# Editing a nanobody against a bacterial tail fiber assembly protein

Target, a bacterial tail fiber assembly protein: MKAYQFNEDTGLYEGEIFADSATLASVGGVTTVAPPEYGAGQVPVFDTTAQQWELLPVAIARQLLLGRRQ

Starting nanobody (VHH): QVQLQESGGGLVQPGGSLRLSCAASGFNVRDDAMSWVRQAPGEGREWVSSIWDEDDSTYYADSVKGRFTIARDNVKNTLYLLMDSLKSDDTAVYYCARTTLGSGGRFRFYWGQGTQVTVSS

In silico complex, binder last:
């Protein structure tokens, strides 16, 4: 079955994965919820609390990850 | 605690204009990444626009570029979405969102309750 990977620390989308349901239940950082369509300059981020994807401009995600504004 | 409250939605004719507001409390809108996201009936959420305070950089989805303007008023601690040249495709509930990065490197999202925009054809 098809599932979608996200980074367990940040929530950033990491691509599709194909495995049986037992294997998917045993790994972290996967969801069966598909990310929304997104364009260049955008990145899906999985909100594990809400169990849904959100989109951010890549520039904003990069700025938040590389170093917070003082 | 963080709270976001949208307002300014309503019924408008195609070609019309609206200004949405998002009153924020518990943080300063100038300090965080702020976004507008919309959801039409039976559809997933669609990112609309973001603003980041580094140099007031603004970002827009292709579907709204040139028609919508994101802005903020740091005195009133309020985020705005100025919508011009509205089309029926813009009909949706519009949400205000705040995004931060927590100490573990995890993005955190804070949402308002939404305001309905209806563009009648």
């Amino acid at each position: 079955m098809k599932a979608y990977q996200f980074n367990e620390d940040t929530g950033l989308y990491e691509g599709e994965i194909f495995a049986d349901s037992a294997t998917l239940a045993s790994v972290g950082g996967v969801t069966t919820v598909a990310p929304p369509e997104y364009g260049a300059g955008q990145v899906p981020v999985f909100d594990t609390t809400a169990q849904q994807w959100e989109l951010l401009p890549v520039a904003i995600a990069r700025q938040l990850l590389l170093g917070r504004r003082q | 605690q963080v709270q976001l409250q949208e307002s300014g939605g309503g019924l408008v004719q195609p070609g019309g204009s609206l200004r949405l507001s998002c009153a924020a409390s518990g943080f300063n809108v100038r300090d965080d990444a702020m976004s507008w996201v919309r959801q039409a009936p039976g559809e997933g959420r669609e990112w609309v626009s973001s603003i980041w305070d580094e140099d007031d950089s603004t970002y827009y989805a292709d579907s709204v570029k040139g028609r919508f303007t994101i802005a903020r008023d740091n005195v009133k601690n309020t985020l705005y979405l100025l919508m011009d040249s509205l089309k029926s495709d813009d009909t949706a509930v519009y949400y205000c969102a705040r995004t931060t990065l927590g100490s573990g490197g995890r993005f955190r999202f804070y949402w308002g309750q939404g305001t309905q925009v209806t563009v009648s054809s």

Residues are numbered sequentially along each chain, not by an antibody scheme. The target site comprised a helix bearing I60, Q63 and L64, strands bearing V45, E54, L56 and P57, and an acidic loop from N7 to L12. The starting nanobody met the helix with CDR2, touched the strands with its framework, and spanned loop, strands and helix with CDR3. All structures and outcomes here were computed rather than measured, and real binding may differ.

## Round 1: W52→V

The CDR2 edit W52→V reduced predicted binding. Tryptophan had rested against target I60, Q63, L64 and R69, whereas the valine variant could not be placed reliably. Valine may have been too short to cover this stretch of helix. The starting design remained the running best.

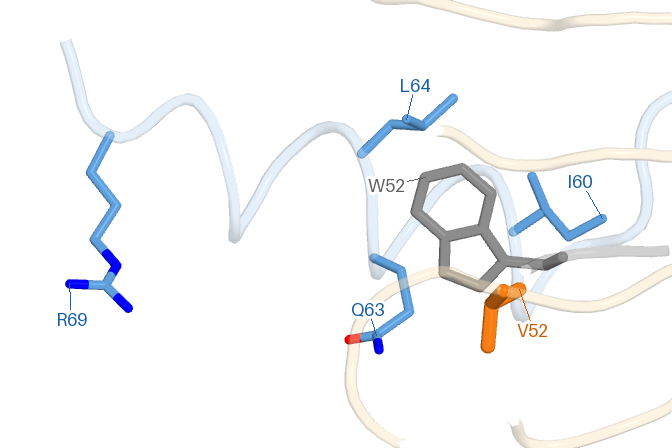
W52→V near target I60, Q63, L64 and R69, with the old side chain gray, the new orange and the target's residues blue. Dashes in these pictures mark polar contacts in a single prediction; a bond that most other predictions lack is treated as absent in the text.

## Round 2: W52→Y

With W52→Y, predicted binding was essentially unchanged. Tyrosine kept the contacts with target I60, Q63 and L64 but not R69, suggesting that a smaller ring covered the helix adequately and that R69 contributed little. The edit was not kept.

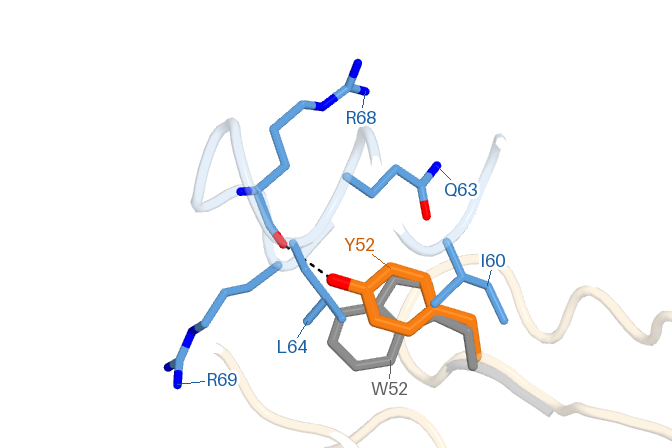
W52→Y near target I60, Q63, L64, R68 and R69.

## Round 3: Y59→V

Y59→V, also in CDR2, reduced predicted binding and was dropped. The tyrosine had lain across target P57, A59 and I60; with valine, no dependable complex emerged. A broad ring probably suited this nonpolar patch better than a short, branched side chain.

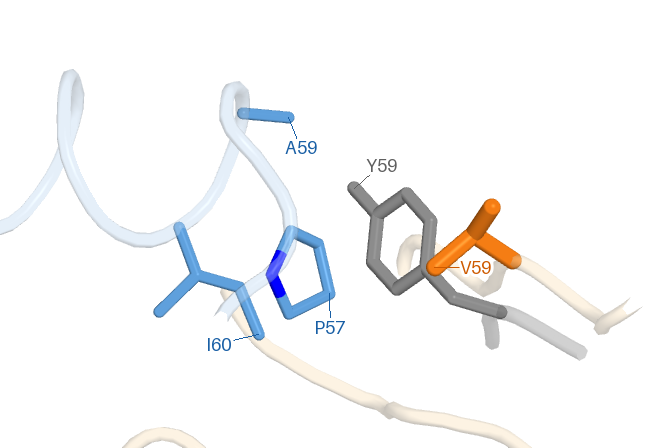
Y59→V near target P57, A59 and I60.

## Round 4: S50→F/W52→Y/Y59→V/F109→N

Predicted binding was reduced by S50→F/W52→Y/Y59→V/F109→N, and the set was discarded. The nanobody's position became uncertain. Its S50 had touched target P57, and F109 in CDR3 had covered target V45, D47 and E54, a role for which small, polar asparagine seems ill suited. However, Y59→V had been unfavorable alone, so the other edits could not be judged.

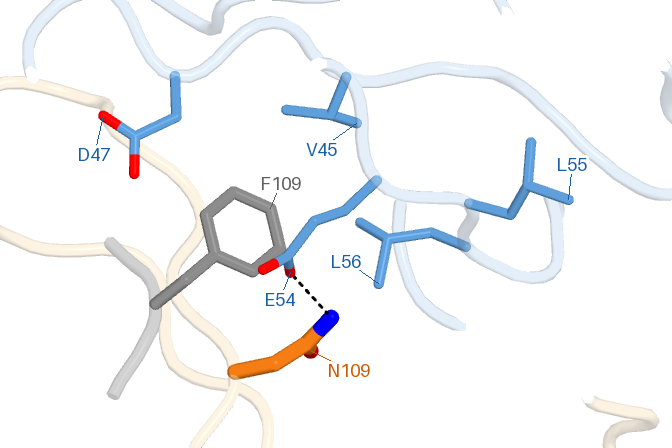
F109→N near target V45, D47, E54, L55 and L56.

## Round 5: R106→H

The CDR3 edit R106→H left predicted binding about the same and was not adopted. Arginine's hydrogen bonds to target T48 and the E8 backbone disappeared, while the main-chain bond with target D9 survived. The lost bonds therefore seemed to offer little net benefit.

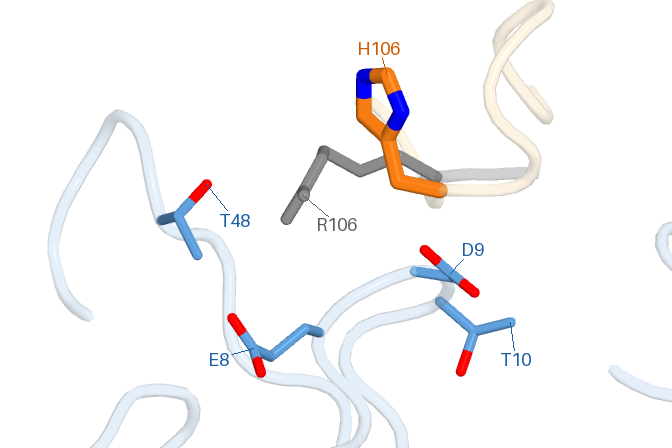
R106→H near target E8, D9, T10 and T48.

## Round 6: A33→V/Y59→N/S103→W/F107→W

A33→V/Y59→N/S103→W/F107→W greatly reduced predicted binding and was rejected. Binder A33 had grazed target I60 and L64, binder S103 had no stable partner, and F107 had nestled among target T10, L12, V45, L56, A61, L64 and L65. Tryptophan may have overfilled that hydrophobic pocket, and the Y59 ring was also gone, but the variant gave no reliable structure to examine.

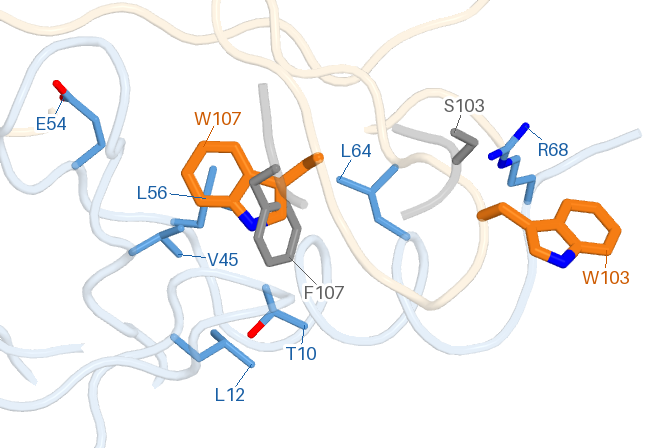
F107→W/S103→W, laid onto the earlier design's pose, near target T10, L12, V45, E54, L56, L64 and R68.

## Round 7: D53→A/D55→G/T99→I/F107→I

D53→A/D55→G/T99→I/F107→I improved predicted binding and became the running best. In CDR3, I107 touched less of the pocket than phenylalanine had, retaining target V45, L56 and L64, but its backbone now hydrogen-bonded to that of target T10. The smaller side chain may have let the main chains approach. I99 met target L56, as threonine had, with a more hydrophobic surface.

In CDR2, D53 had only brushed target R69 and D55 had no lasting contact; neither replacement engaged the target steadily. This round alone could not apportion the credit.

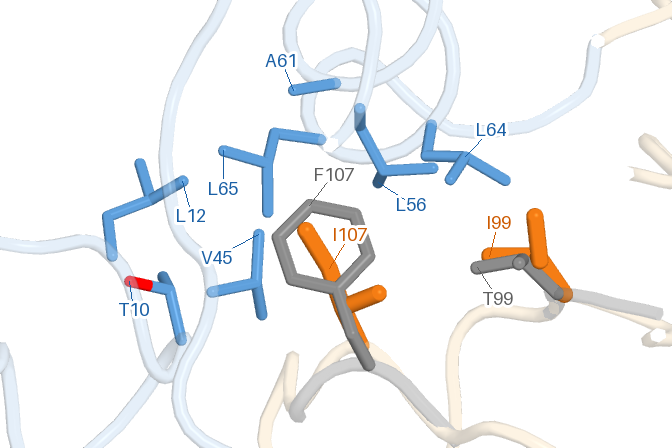
F107→I/T99→I near target T10, L12, V45, L56, A61, L64 and L65.

## Round 8: S50→A

Predicted binding was reduced with S50→A, so serine stayed. Both residues at this CDR2 position touched target P57, and the contacts did not explain the cost of losing the hydroxyl.

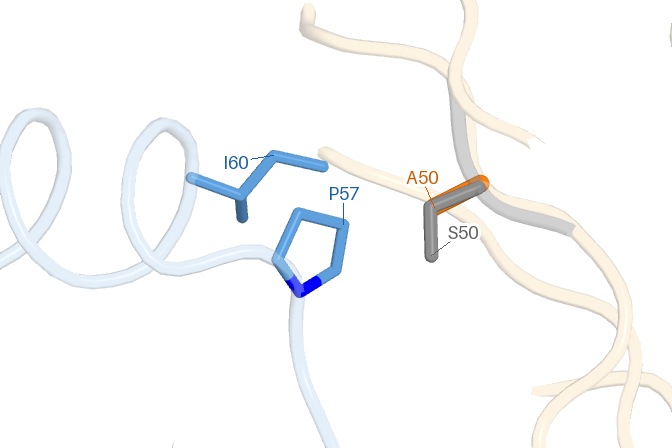
S50→A near target P57 and I60.

## Round 9: I51→L/A53→Y/G104→Y/F109→V

The combination I51→L/A53→Y/G104→Y/F109→V sharply reduced predicted binding and was set aside. No trustworthy arrangement of the chains remained. Of the replaced residues, only F109 had substantial contacts, with target V45, D47, E54 and L56; I51 had skimmed target I60, and G104 target D9. Lost strand coverage or a less flexible CDR3 could have contributed, but neither was isolated.

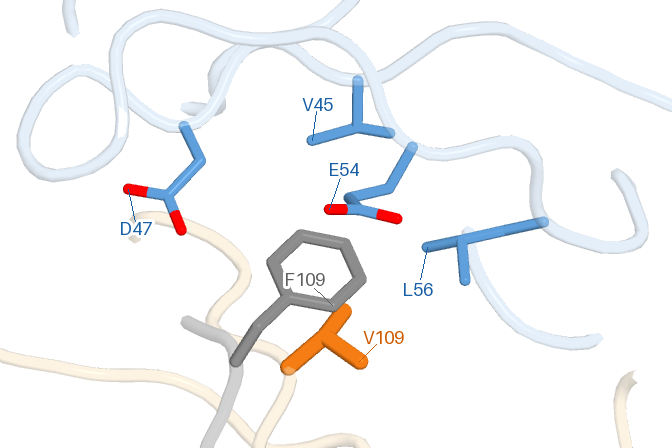
F109→V near target V45, D47, E54 and L56.

## Round 10: D31→Y/S35→Y/W52→S/I107→V

With D31→Y/S35→Y/W52→S/I107→V, predicted binding was greatly reduced, and the running best stood. The variant could not be positioned with confidence. The edits shortened the side chains serving the helix and pocket while adding bulk in CDR1, where D31 had no steady partner and S35 lightly touched target L56. Either lost packing or new crowding might have been responsible.

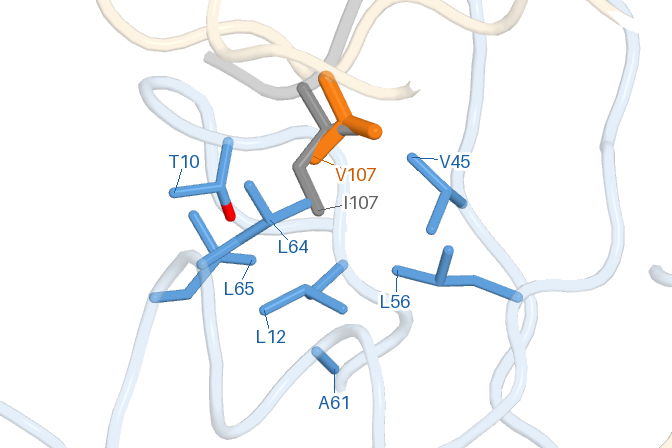
I107→V near target T10, L12, V45, L56, A61, L64 and L65.

## Round 11: R106→Y

Predicted binding was improved by R106→Y, which joined the running best. Arginine had hydrogen-bonded to the backbones of target E8 and D9. Tyrosine kept the D9 bond, lay along target E8, D9, T10 and G11, and formed a hydrogen bond to the target F46 backbone. A ring with a polar tip apparently suited this loop better than a positive charge, despite the loop's acidity. Elsewhere, binder L101 shifted from target L65 to L64, and F109 lost target D47.

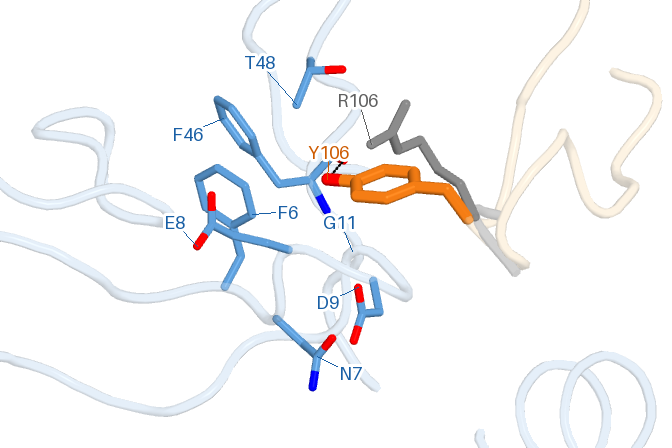
R106→Y near target F6, N7, E8, D9, G11, F46 and T48.

## Round 12: I107→F

The reversion I107→F greatly reduced predicted binding, so isoleucine stayed. Phenylalanine reached beyond target V45 and L64 to L12, L56, A61 and L65, but the backbone bond with target T10 vanished. Binder Y106 also lost its bond to target F46, and L101 returned to target L65. Fuller packing thus seemed to come at the expense of CDR3 alignment. This isolated the value of I107, at least alongside Y106.

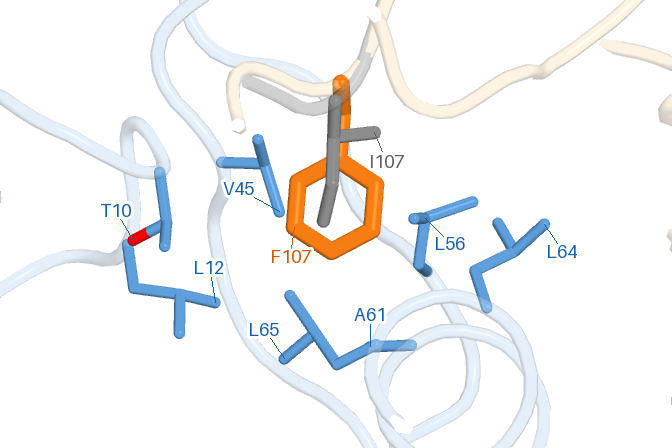
I107→F near target T10, L12, V45, L56, A61, L64 and L65.

## Round 13: Y106→K

Y106→K reduced predicted binding and was not retained. Like arginine, lysine bonded with the backbones of target E8 and D9, but lacked tyrosine's packing along the loop and its link to target F46. Charge again appeared a poor substitute.

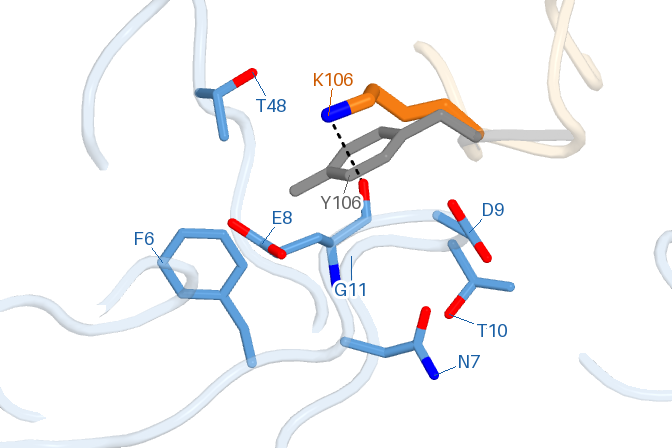
Y106→K near target F6, N7, E8, D9, T10, G11 and T48.

## Round 14: S50→V

After S50→V, predicted binding was greatly reduced, and the edit was discarded. Valine touched target I60 instead of P57. Binder W47 gained contacts with target L56 and I60 and a hydrogen bond to the L55 backbone, while binder A33, I99 and L101 lost target I60, L56 and L64, respectively. The branched side chain probably forced the nanobody to sit differently.

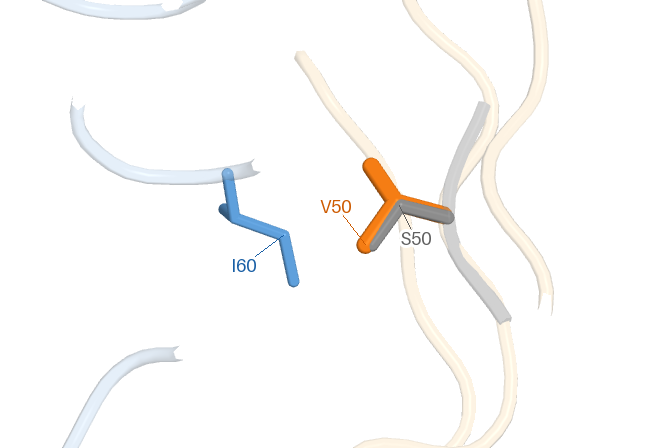
S50→V near target I60, with the old binder laid onto the new pose.

## Round 15: Y106→Q

Predicted binding was reduced by Y106→Q, and tyrosine remained. Glutamine preserved the main-chain bond with target D9 and added a hydrogen bond to target T48. That apparently could not compensate for losing the ring's packing and the bond to target F46.

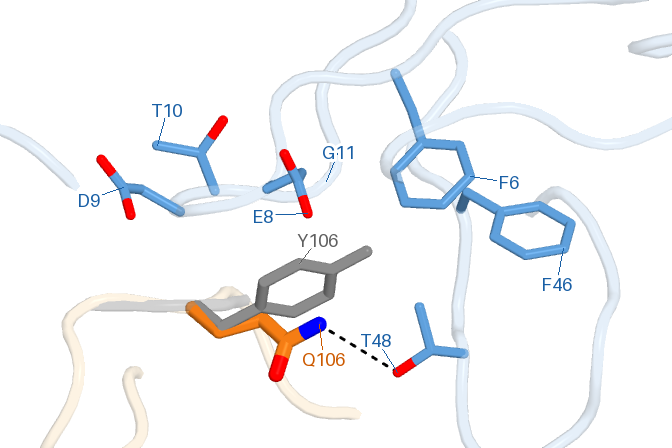
Y106→Q near target F6, E8, D9, T10, G11, F46 and T48.

## Round 16: G55→D/S57→D/I99→T/Y106→R

G55→D/S57→D/I99→T/Y106→R reduced predicted binding by a large margin and was rejected. Arginine regained its bond to the target E8 backbone but forfeited tyrosine's packing and F46 bond, the reverse of round 11. T99 touched target L64 as well as L56, L101 moved back to target L65, and F109 recovered target D47. Binder positions 55 and 57 had no stable contacts before or after, so any cost of their added charge remained unresolved.

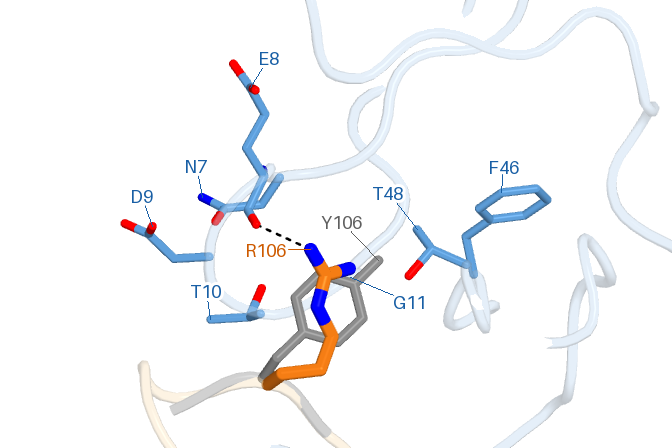
Y106→R near target N7, E8, D9, T10, G11, F46 and T48.

## Round 17: W52→I

The edit W52→I improved predicted binding and was carried forward. Isoleucine held target I60 and Q63 but gave up L64, and the backbone of binder A53 gained a hydrogen bond to target Q63. Isoleucine may have been compact enough to let CDR2 approach, yet long enough to cover the helix. Valine had been tested on the starting design, however, so length may not be the whole difference.

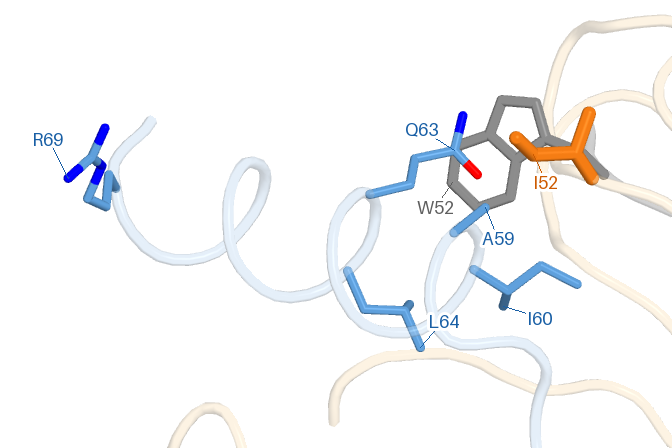
W52→I near target A59, I60, Q63, L64 and R69.

## Round 18: S35→F

With S35→F in CDR1, predicted binding was greatly reduced, and serine was kept. It had made only glancing contact with target L56, yet phenylalanine left the complex without a reliable placement. There was probably no room for a ring, consistent with round 10, which included tyrosine here.

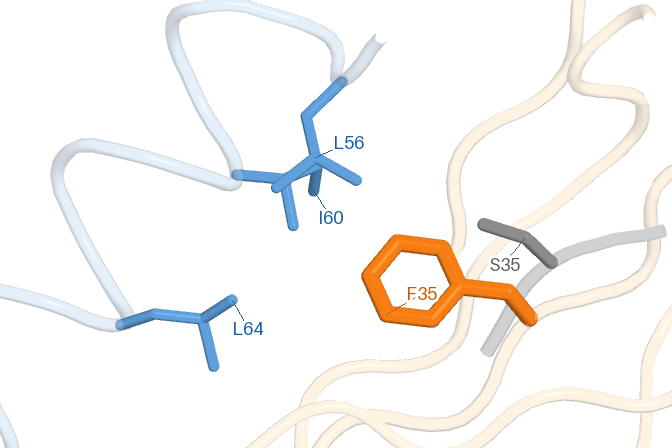
S35→F near target L56, I60 and L64.

## The final design and what the target favored

The overall best design came from round 17 and carried W52→I/D53→A/D55→G/T99→I/R106→Y/F107→I. Its predicted binding was greatly improved over the start, although the modelled interface was only moderately confident.

Final nanobody: QVQLQESGGGLVQPGGSLRLSCAASGFNVRDDAMSWVRQAPGEGREWVSSIIAEGDSTYYADSVKGRFTIARDNVKNTLYLLMDSLKSDDTAVYYCARITLGSGGYIRFYWGQGTQVTVSS

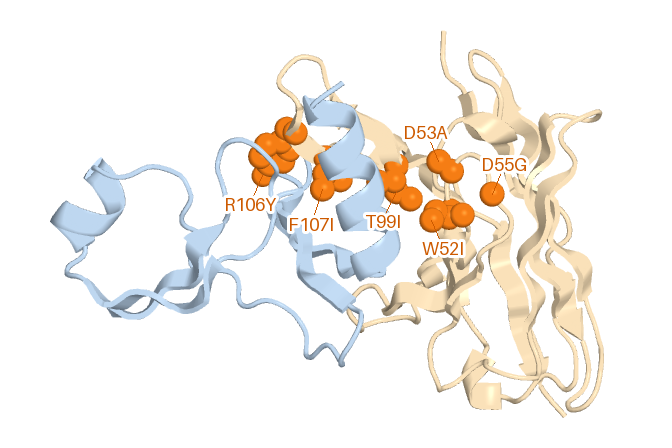
The final complex, with the target pale blue, the binder pale orange and side chains differing from the start as orange spheres.

The predictions favored a CDR3 that paired its backbone with the target loop at D9 and T10. Binder position 106 did best with tyrosine, lying along that loop and reaching target F46, and position 107 with isoleucine against target L12, V45 and L64. In CDR2, they favored a medium-sized hydrophobic residue at 52 against target I60 and Q63, tyrosine at 59 over target P57, and serine at 50.

Binder I99, L101 and F109 supplied further hydrophobic contact, although their individual contributions were not isolated. Also untested were the framework contacts of W47 and W111, the salt bridge from R45 to target E54, and the hydrogen bonds from G104 and G105 to target R68 and from R108 to target T48.

The predictions disfavored a ring at binder position 35 or 107, valine at 50, 52 or 59, alanine at 50, and flexible polar or charged replacements for Y106. At 52 and 107, the preferred side chain touched less of the target than the original but came with a new backbone hydrogen bond, suggesting that close fit mattered more than bulk.